Client: The target is bacterial glycine cleavage system H protein: MNFPENLLYASSHEWAQVSGTEATVGITEYAQSELGDIIFVELPSAGKKVEAGKPFGSIEAVKTVSDLYAPFSGEITAVNEKLKDEPELINKDCYGGGWIVKIKISDMSAKDKLLPAKVYRESIAH

The starting minibinder is: SKSYYDRIRNILSRFVAKLVRKHPDAAEEFEAILREFKADIRRLRKAGASEAEVRRAGRKVLRRLVRVVKRAERRQAARRQ

Here is the predicted structure of the unmutated complex.
């Protein structure tokens, strides 16, 4: 199972790639494997404000619906529109083409509450 | 650009294709459910149904598909005994 070391991880299984004040956000390989086949996604519009640790959208899979939690407070600047047509991109390429939103980060202190790959990997081992 | 009627239909069509590959013994059941869903989509489009209503219809179809999978799995398990 892949845990890219250049990403930060939430305990709710979102990953964040931070570049300056922008975060690209998706769900981990572990999360998509646990959900199974993803059928629908509920995504915000660009321009919406989000708060770290609060839901910003949801994923509807065969077995269950799961909320997506924002790893950072800020503003949604982009939404992966391909997921409207092909939500299974998240199953196929969760760290690449399966990205979900981009956030302009308003409070970088939230970075300290996210996990490096080693810690995240340990958290799901048990 | 595709309408949400087309998007949701296409999503479930691809999922059914995957199910047929995994459970060929239930292929006719999956395909019948998909045909009914496509007819439902045409009615919902004609009625001007919202995306939420079309998604709700898709979730009902999804539950039906899952029941077929579970029955196919039970039949396969029973044959091994």

Consultant: Every structure and binding outcome discussed here is a computational prediction, not a measurement.

Client: Is the binder's Arg55→Val variant predicted to bind the target more strongly?

Consultant: No, it appears to bind more weakly. Arg55, in helix 3, lies against target Phe40, hydrogen-bonds to target Val41's backbone and forms a salt bridge with target Glu42. Valine can make neither polar link. The binder shifts, moving Val55 onto target Asp37 and Ile39 and breaking binder Arg14's bridge to target Glu88.

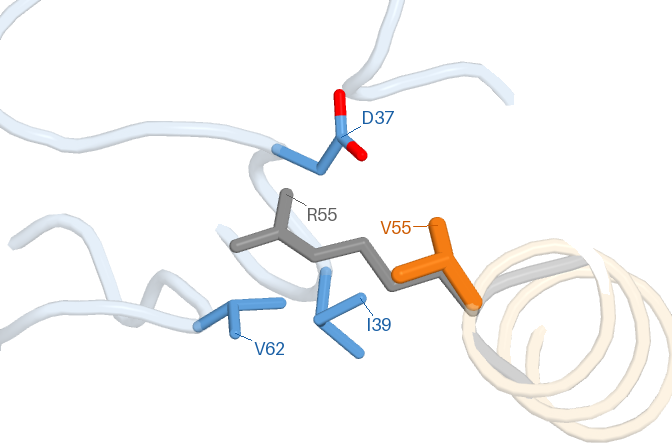
Arg55→Val, with the old binder overlaid on the new pose: old side chain gray, new orange, and target Asp37, Ile39 and Val62 blue. Only one of the repeated predictions is pictured each time, with dashes for its possible hydrogen bonds; only those that persist from model to model count as bonds in the text.

Client: Does Arg55→Met sacrifice predicted binding strength?

Consultant: No, it is roughly preserved, and the start remains the running best. Methionine also loses the polar links but still reaches target Phe40, while binder Leu62 gains target Phe40 and Glu60. Reach may matter more than charge here.

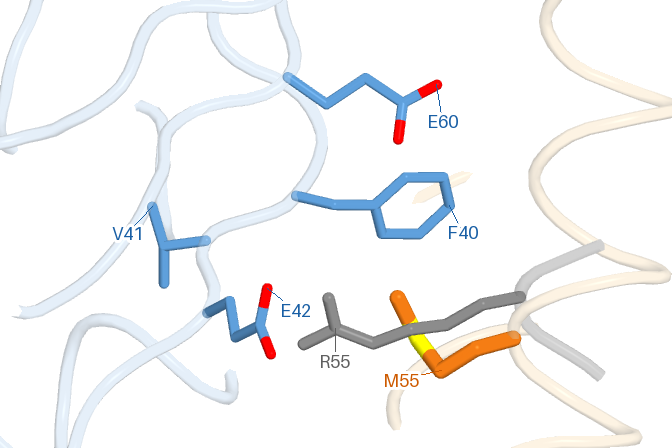
Arg55→Met beside target Phe40, Val41 and Glu42.

Client: Is Arg59→Tyr with Leu62→Trp predicted to strengthen or weaken binding?

Consultant: Predicted to weaken it greatly. In helix 3, Arg59 pairs with target Glu60 and Leu62 rests on target Ile39. The variant cannot be placed reliably, so lost charge and excess bulk are only possible explanations.

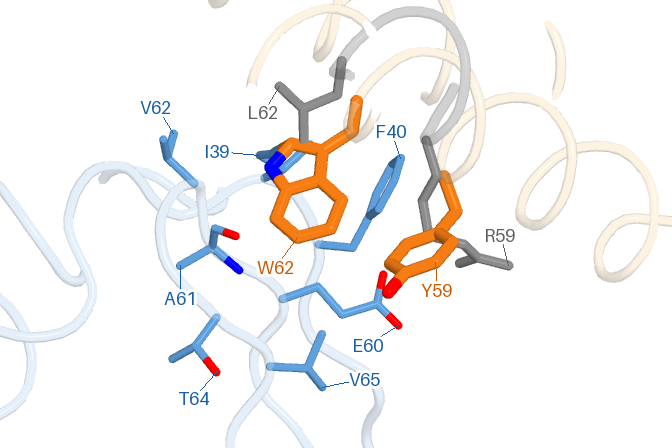
Arg59→Tyr and Leu62→Trp near target Ile39, Phe40 and Glu60.

Client: Gain, loss or no change from Arg7→Ile?

Consultant: A predicted loss. Arg7, in helix 1, lies along target Lys84 and Asp85, forming a salt bridge with the latter. Shorter, uncharged isoleucine only grazes them, which probably explains the decline.

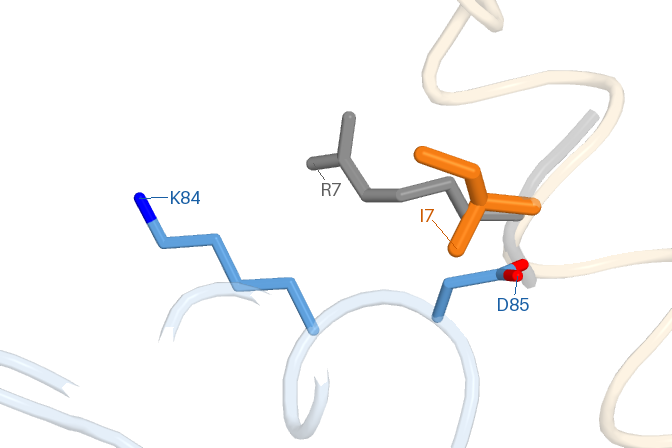
Arg7→Ile beside target Lys84 and Asp85.

Client: Is Ile11→Tyr with Val66→Trp better, worse or the same as the running best?

Consultant: Far worse, by prediction. Ile11, in helix 1, nestles against target Ile39 and Pro87, while Val66, in helix 3, skims target Val62. Large rings may crowd these spots, but no dependable arrangement emerges to confirm that.

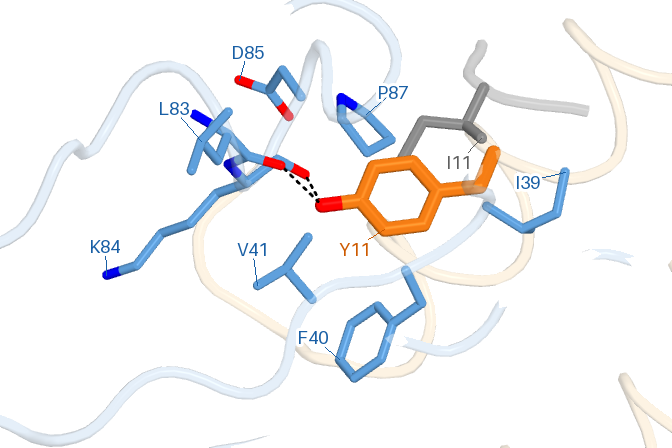
Ile11→Tyr near target Ile39, Phe40 and Pro87.

Client: Is Ile11→Val with Lys18→Arg predicted to bind more strongly?

Consultant: No, it appears weaker. Valine still meets target Ile39 and Pro87. Arg18, in helix 1, keeps lysine's salt bridge to target Asp37 but loses the close packing there. Either swap could loosen the fit.

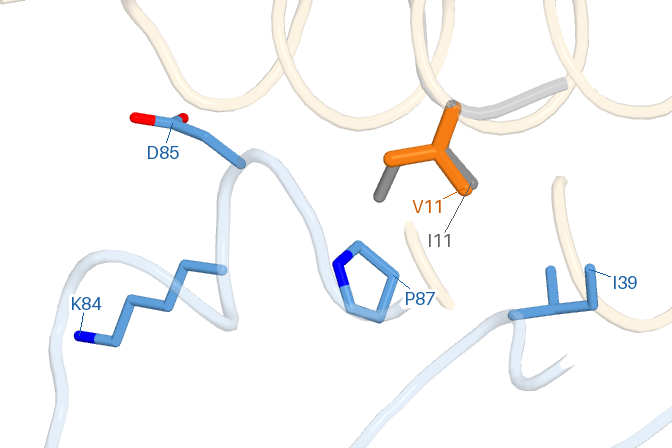
Ile11→Val beside target Ile39 and Pro87.

Client: Does Ile8→Asp with Ile11→Leu sacrifice predicted strength?

Consultant: No, it improves, making this the running best. Asp8, in helix 1, retains isoleucine's contact with target Phe40. Leu11 trades target Ile39 for target Phe40 and Asp85, keeping target Pro87. Binder Phe15 loses target Asp37, but helix 3 engages further: Leu62 meets target Phe40, Arg63 bridges to target Glu60, and Val66 settles against target Val62. That broader contact may explain the gain, though neither swap is isolated.

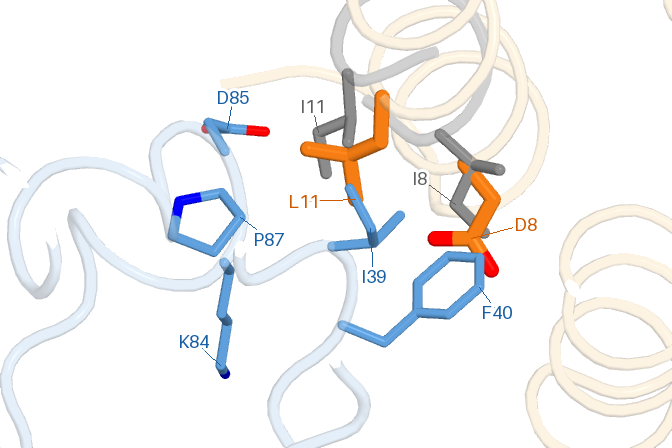
Ile8→Asp and Ile11→Leu near target Ile39, Phe40, Asp85 and Pro87.

Client: On this new background, is Arg7→Ile predicted to strengthen or weaken binding?

Consultant: Predicted to weaken it sharply, leaving no trustworthy placement. Here Arg7 lies against target Lys84 and Asp85 without a salt bridge, so its long side chain may matter beyond that one bond.

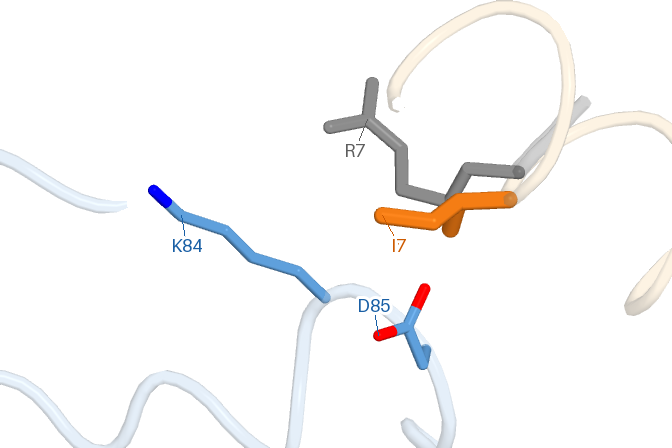
Arg7→Ile overlaid on the earlier pose, with target Lys84 and Asp85.

Client: Gain, loss or no change from Lys22→Asn with Gly58→His?

Consultant: A large predicted loss. Lys22, in helix 1, only brushes target Asp37, and Gly58, in helix 3, just reaches target Phe40. Glycine may leave room for that ring which histidine would fill, but the variant's position is too uncertain to tell.

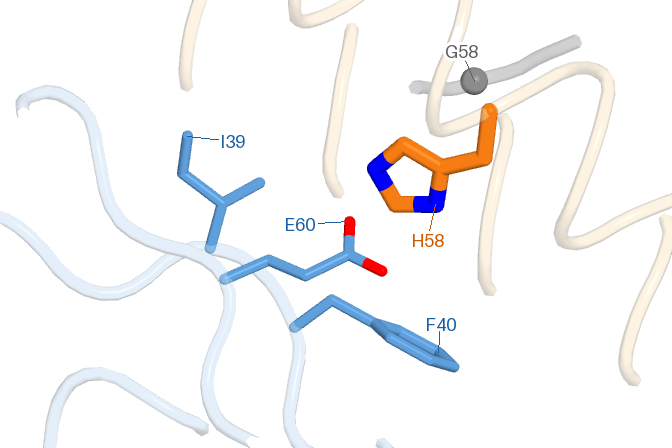
Gly58→His near target Ile39, Phe40 and Glu60.

Client: Is Ala52→Val with Val69→Ile better, worse or the same as the running best?

Consultant: Better in the prediction, so both helix 3 swaps carry forward. Neither original residue touches the target consistently, nor does Val52, and Ile69 merely grazes target Val62. These contacts don't really explain the gain.

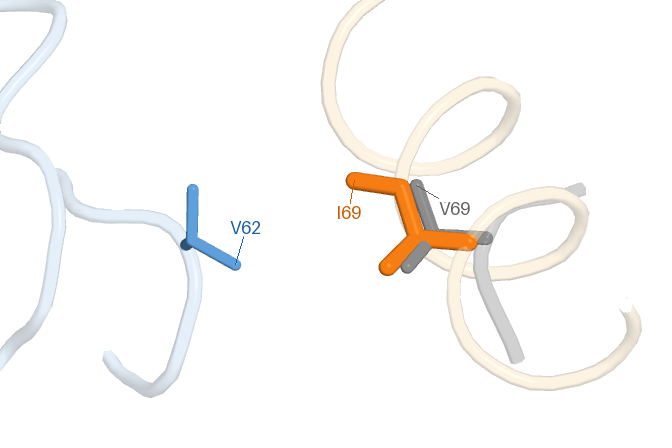
Val69→Ile beside target Val62.

Client: Is Arg7→Ser with Phe37→Leu predicted to bind more strongly?

Consultant: No, it appears far weaker, with no reliable binding arrangement. Serine is probably too short to replace Arg7's packing against target Lys84 and cannot form its salt bridge to target Asp85. Binder Phe37, in helix 2, has no consistent target contact, though replacing it might disturb the fold.

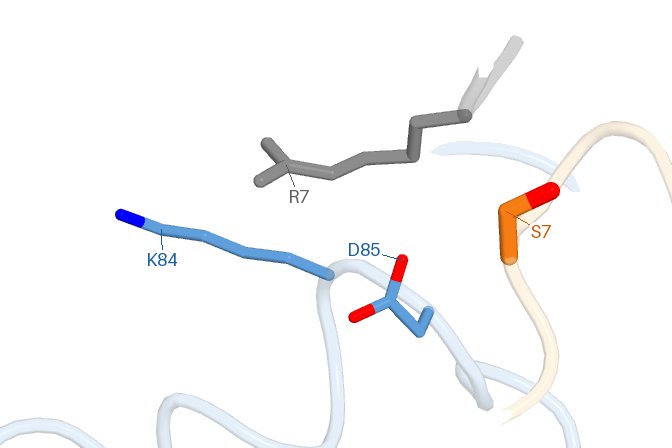
Arg7→Ser overlaid on the earlier pose, with target Lys84 and Asp85.

Client: Does Leu11→Ile sacrifice predicted strength?

Consultant: No, it improves, and this step gives the new running best. The restored isoleucine leaves target Phe40 and regains target Ile39, keeping target Asp85 and Pro87. Binder Arg59 now also reaches target Phe40. Since leucine and isoleucine are the same size, branching nearer the backbone seems to fit better.

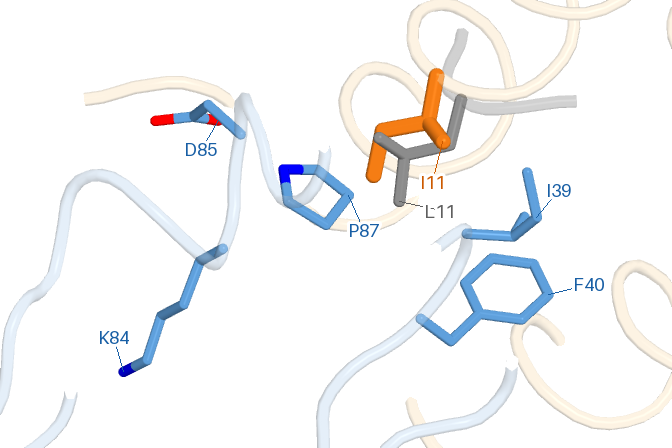
Leu11→Ile among target Ile39, Phe40, Asp85 and Pro87.

Client: Is Arg7→Leu with Arg59→His predicted to strengthen or weaken binding?

Consultant: Predicted to weaken it severely, with no convincing docked position. Arg7 pairs with target Asp85, and Arg59 with target Glu42 and Glu60. Leucine and mostly neutral histidine probably suit those acids poorly, though their effects can't be separated.

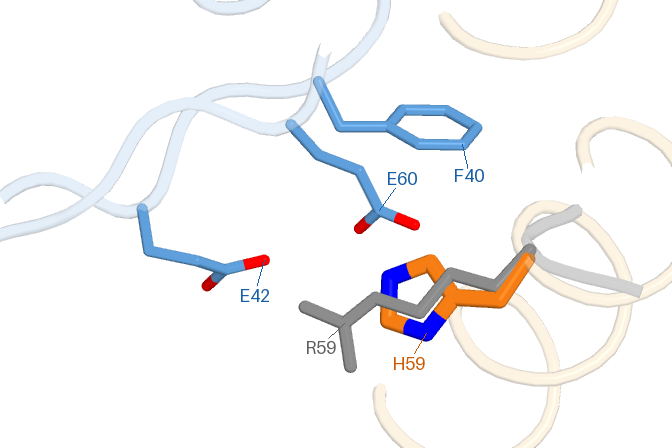
Arg59→His overlaid on the earlier pose, with target Phe40, Glu42 and Glu60.

Client: Gain, loss or no change from Lys18→Gln with Leu62→Phe?

Consultant: A heavy predicted loss, and the new contacts are uncertain. Glutamine lacks the charge Lys18 offers target Asp37. Phenylalanine may be too bulky where Leu62 fits against target Ile39, Phe40 and Glu60. Either could be responsible.

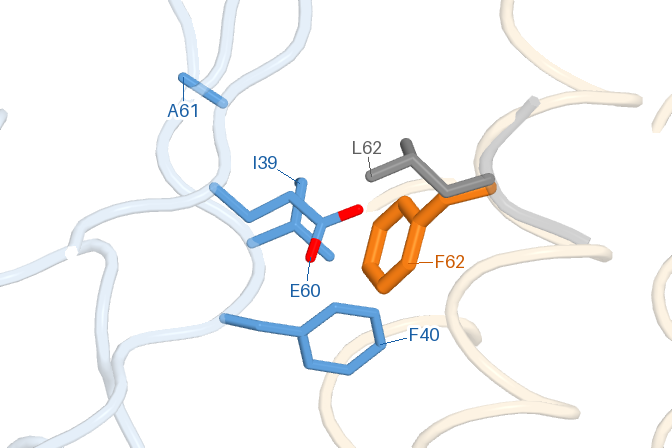
Leu62→Phe overlaid on the earlier pose, with target Ile39, Phe40 and Glu60.

Client: Is Arg14→Phe with Arg59→Tyr better, worse or the same as the running best?

Consultant: Predicted to be far worse, without a credible placement. Arg14, in helix 1, hydrogen-bonds to target Asp85's backbone and pairs with target Glu88. Phenylalanine's side chain can do neither, and tyrosine forfeits Arg59's salt bridges, so lost charge pairing is a plausible cause.

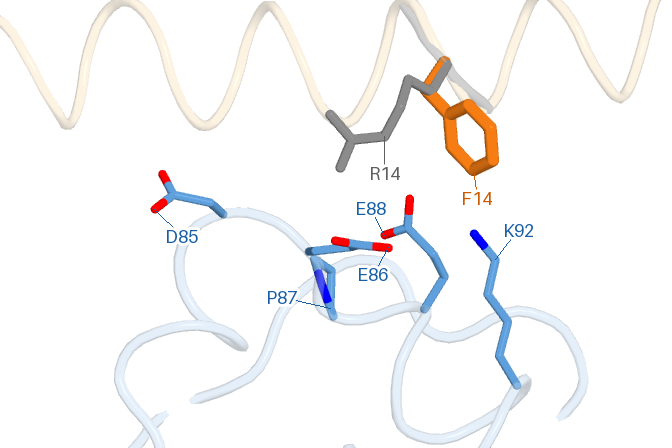
Arg14→Phe overlaid on the earlier pose, with target Asp85, Pro87 and Glu88.

Client: Is Asp8→Ile with Gly58→Phe predicted to bind more strongly?

Consultant: No, it appears much weaker, and its placement is unresolved. Binder Asp8 rests against target Phe40, which binder Gly58 lightly touches. Isoleucine is accommodated at position 8 in the starting design, so crowding at 58 seems likelier, but this step doesn't isolate it.

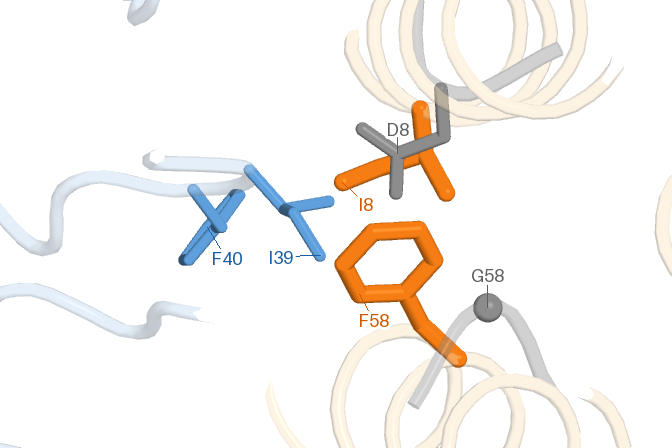
Asp8→Ile and Gly58→Phe near target Ile39 and Phe40.

Client: Which design is best overall?

Consultant: The one carrying Ile8→Asp, Ala52→Val and Val69→Ile, with Ile11 restored. It is predicted to bind far better than the start, with a confidently modelled interface: SKSYYDRDRNILSRFVAKLVRKHPDAAEEFEAILREFKADIRRLRKAGASEVEVRRAGRKVLRRLVRVIKRAERRQAARRQ

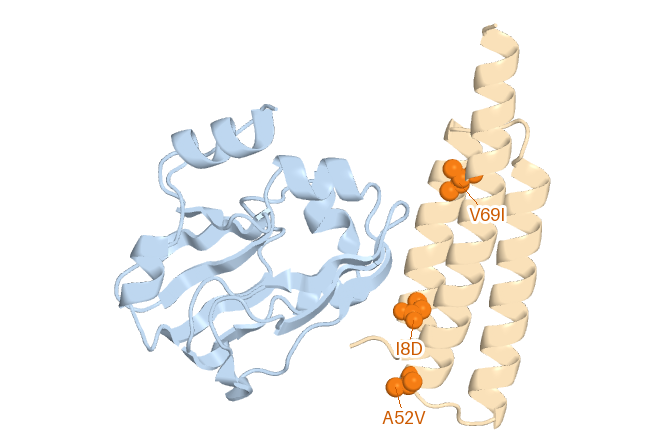
The final complex, target pale blue and binder pale orange, with side chains that differ from the start as orange spheres.

Client: What does this target want from a binder?

Consultant: The predictions favor a closely fitted hydrophobic center bordered by positive charge. Binder Ile11, Leu12, Phe15, Leu62 and Val66 cover the patch formed by target Ile39, Phe40, Val62 and Pro87, with isoleucine preferred over leucine at 11. Binder Asp8 also touches target Phe40, though its own benefit is unproven.

Around them, long basic side chains meet the target's acids: Arg7 with target Asp85, Arg14 with target Glu88, Lys18 with target Asp37, Arg55 with target Glu42, and Arg59 with target Glu42 and Glu60. Binder position 55 tolerates methionine but fares worse with valine.

The predictions argue against replacing binder Arg7. On the less direct evidence of paired swaps, they also disfavor removing charge at binder positions 14, 18 and 59, or putting bulky rings at 11, 58, 62 and 66.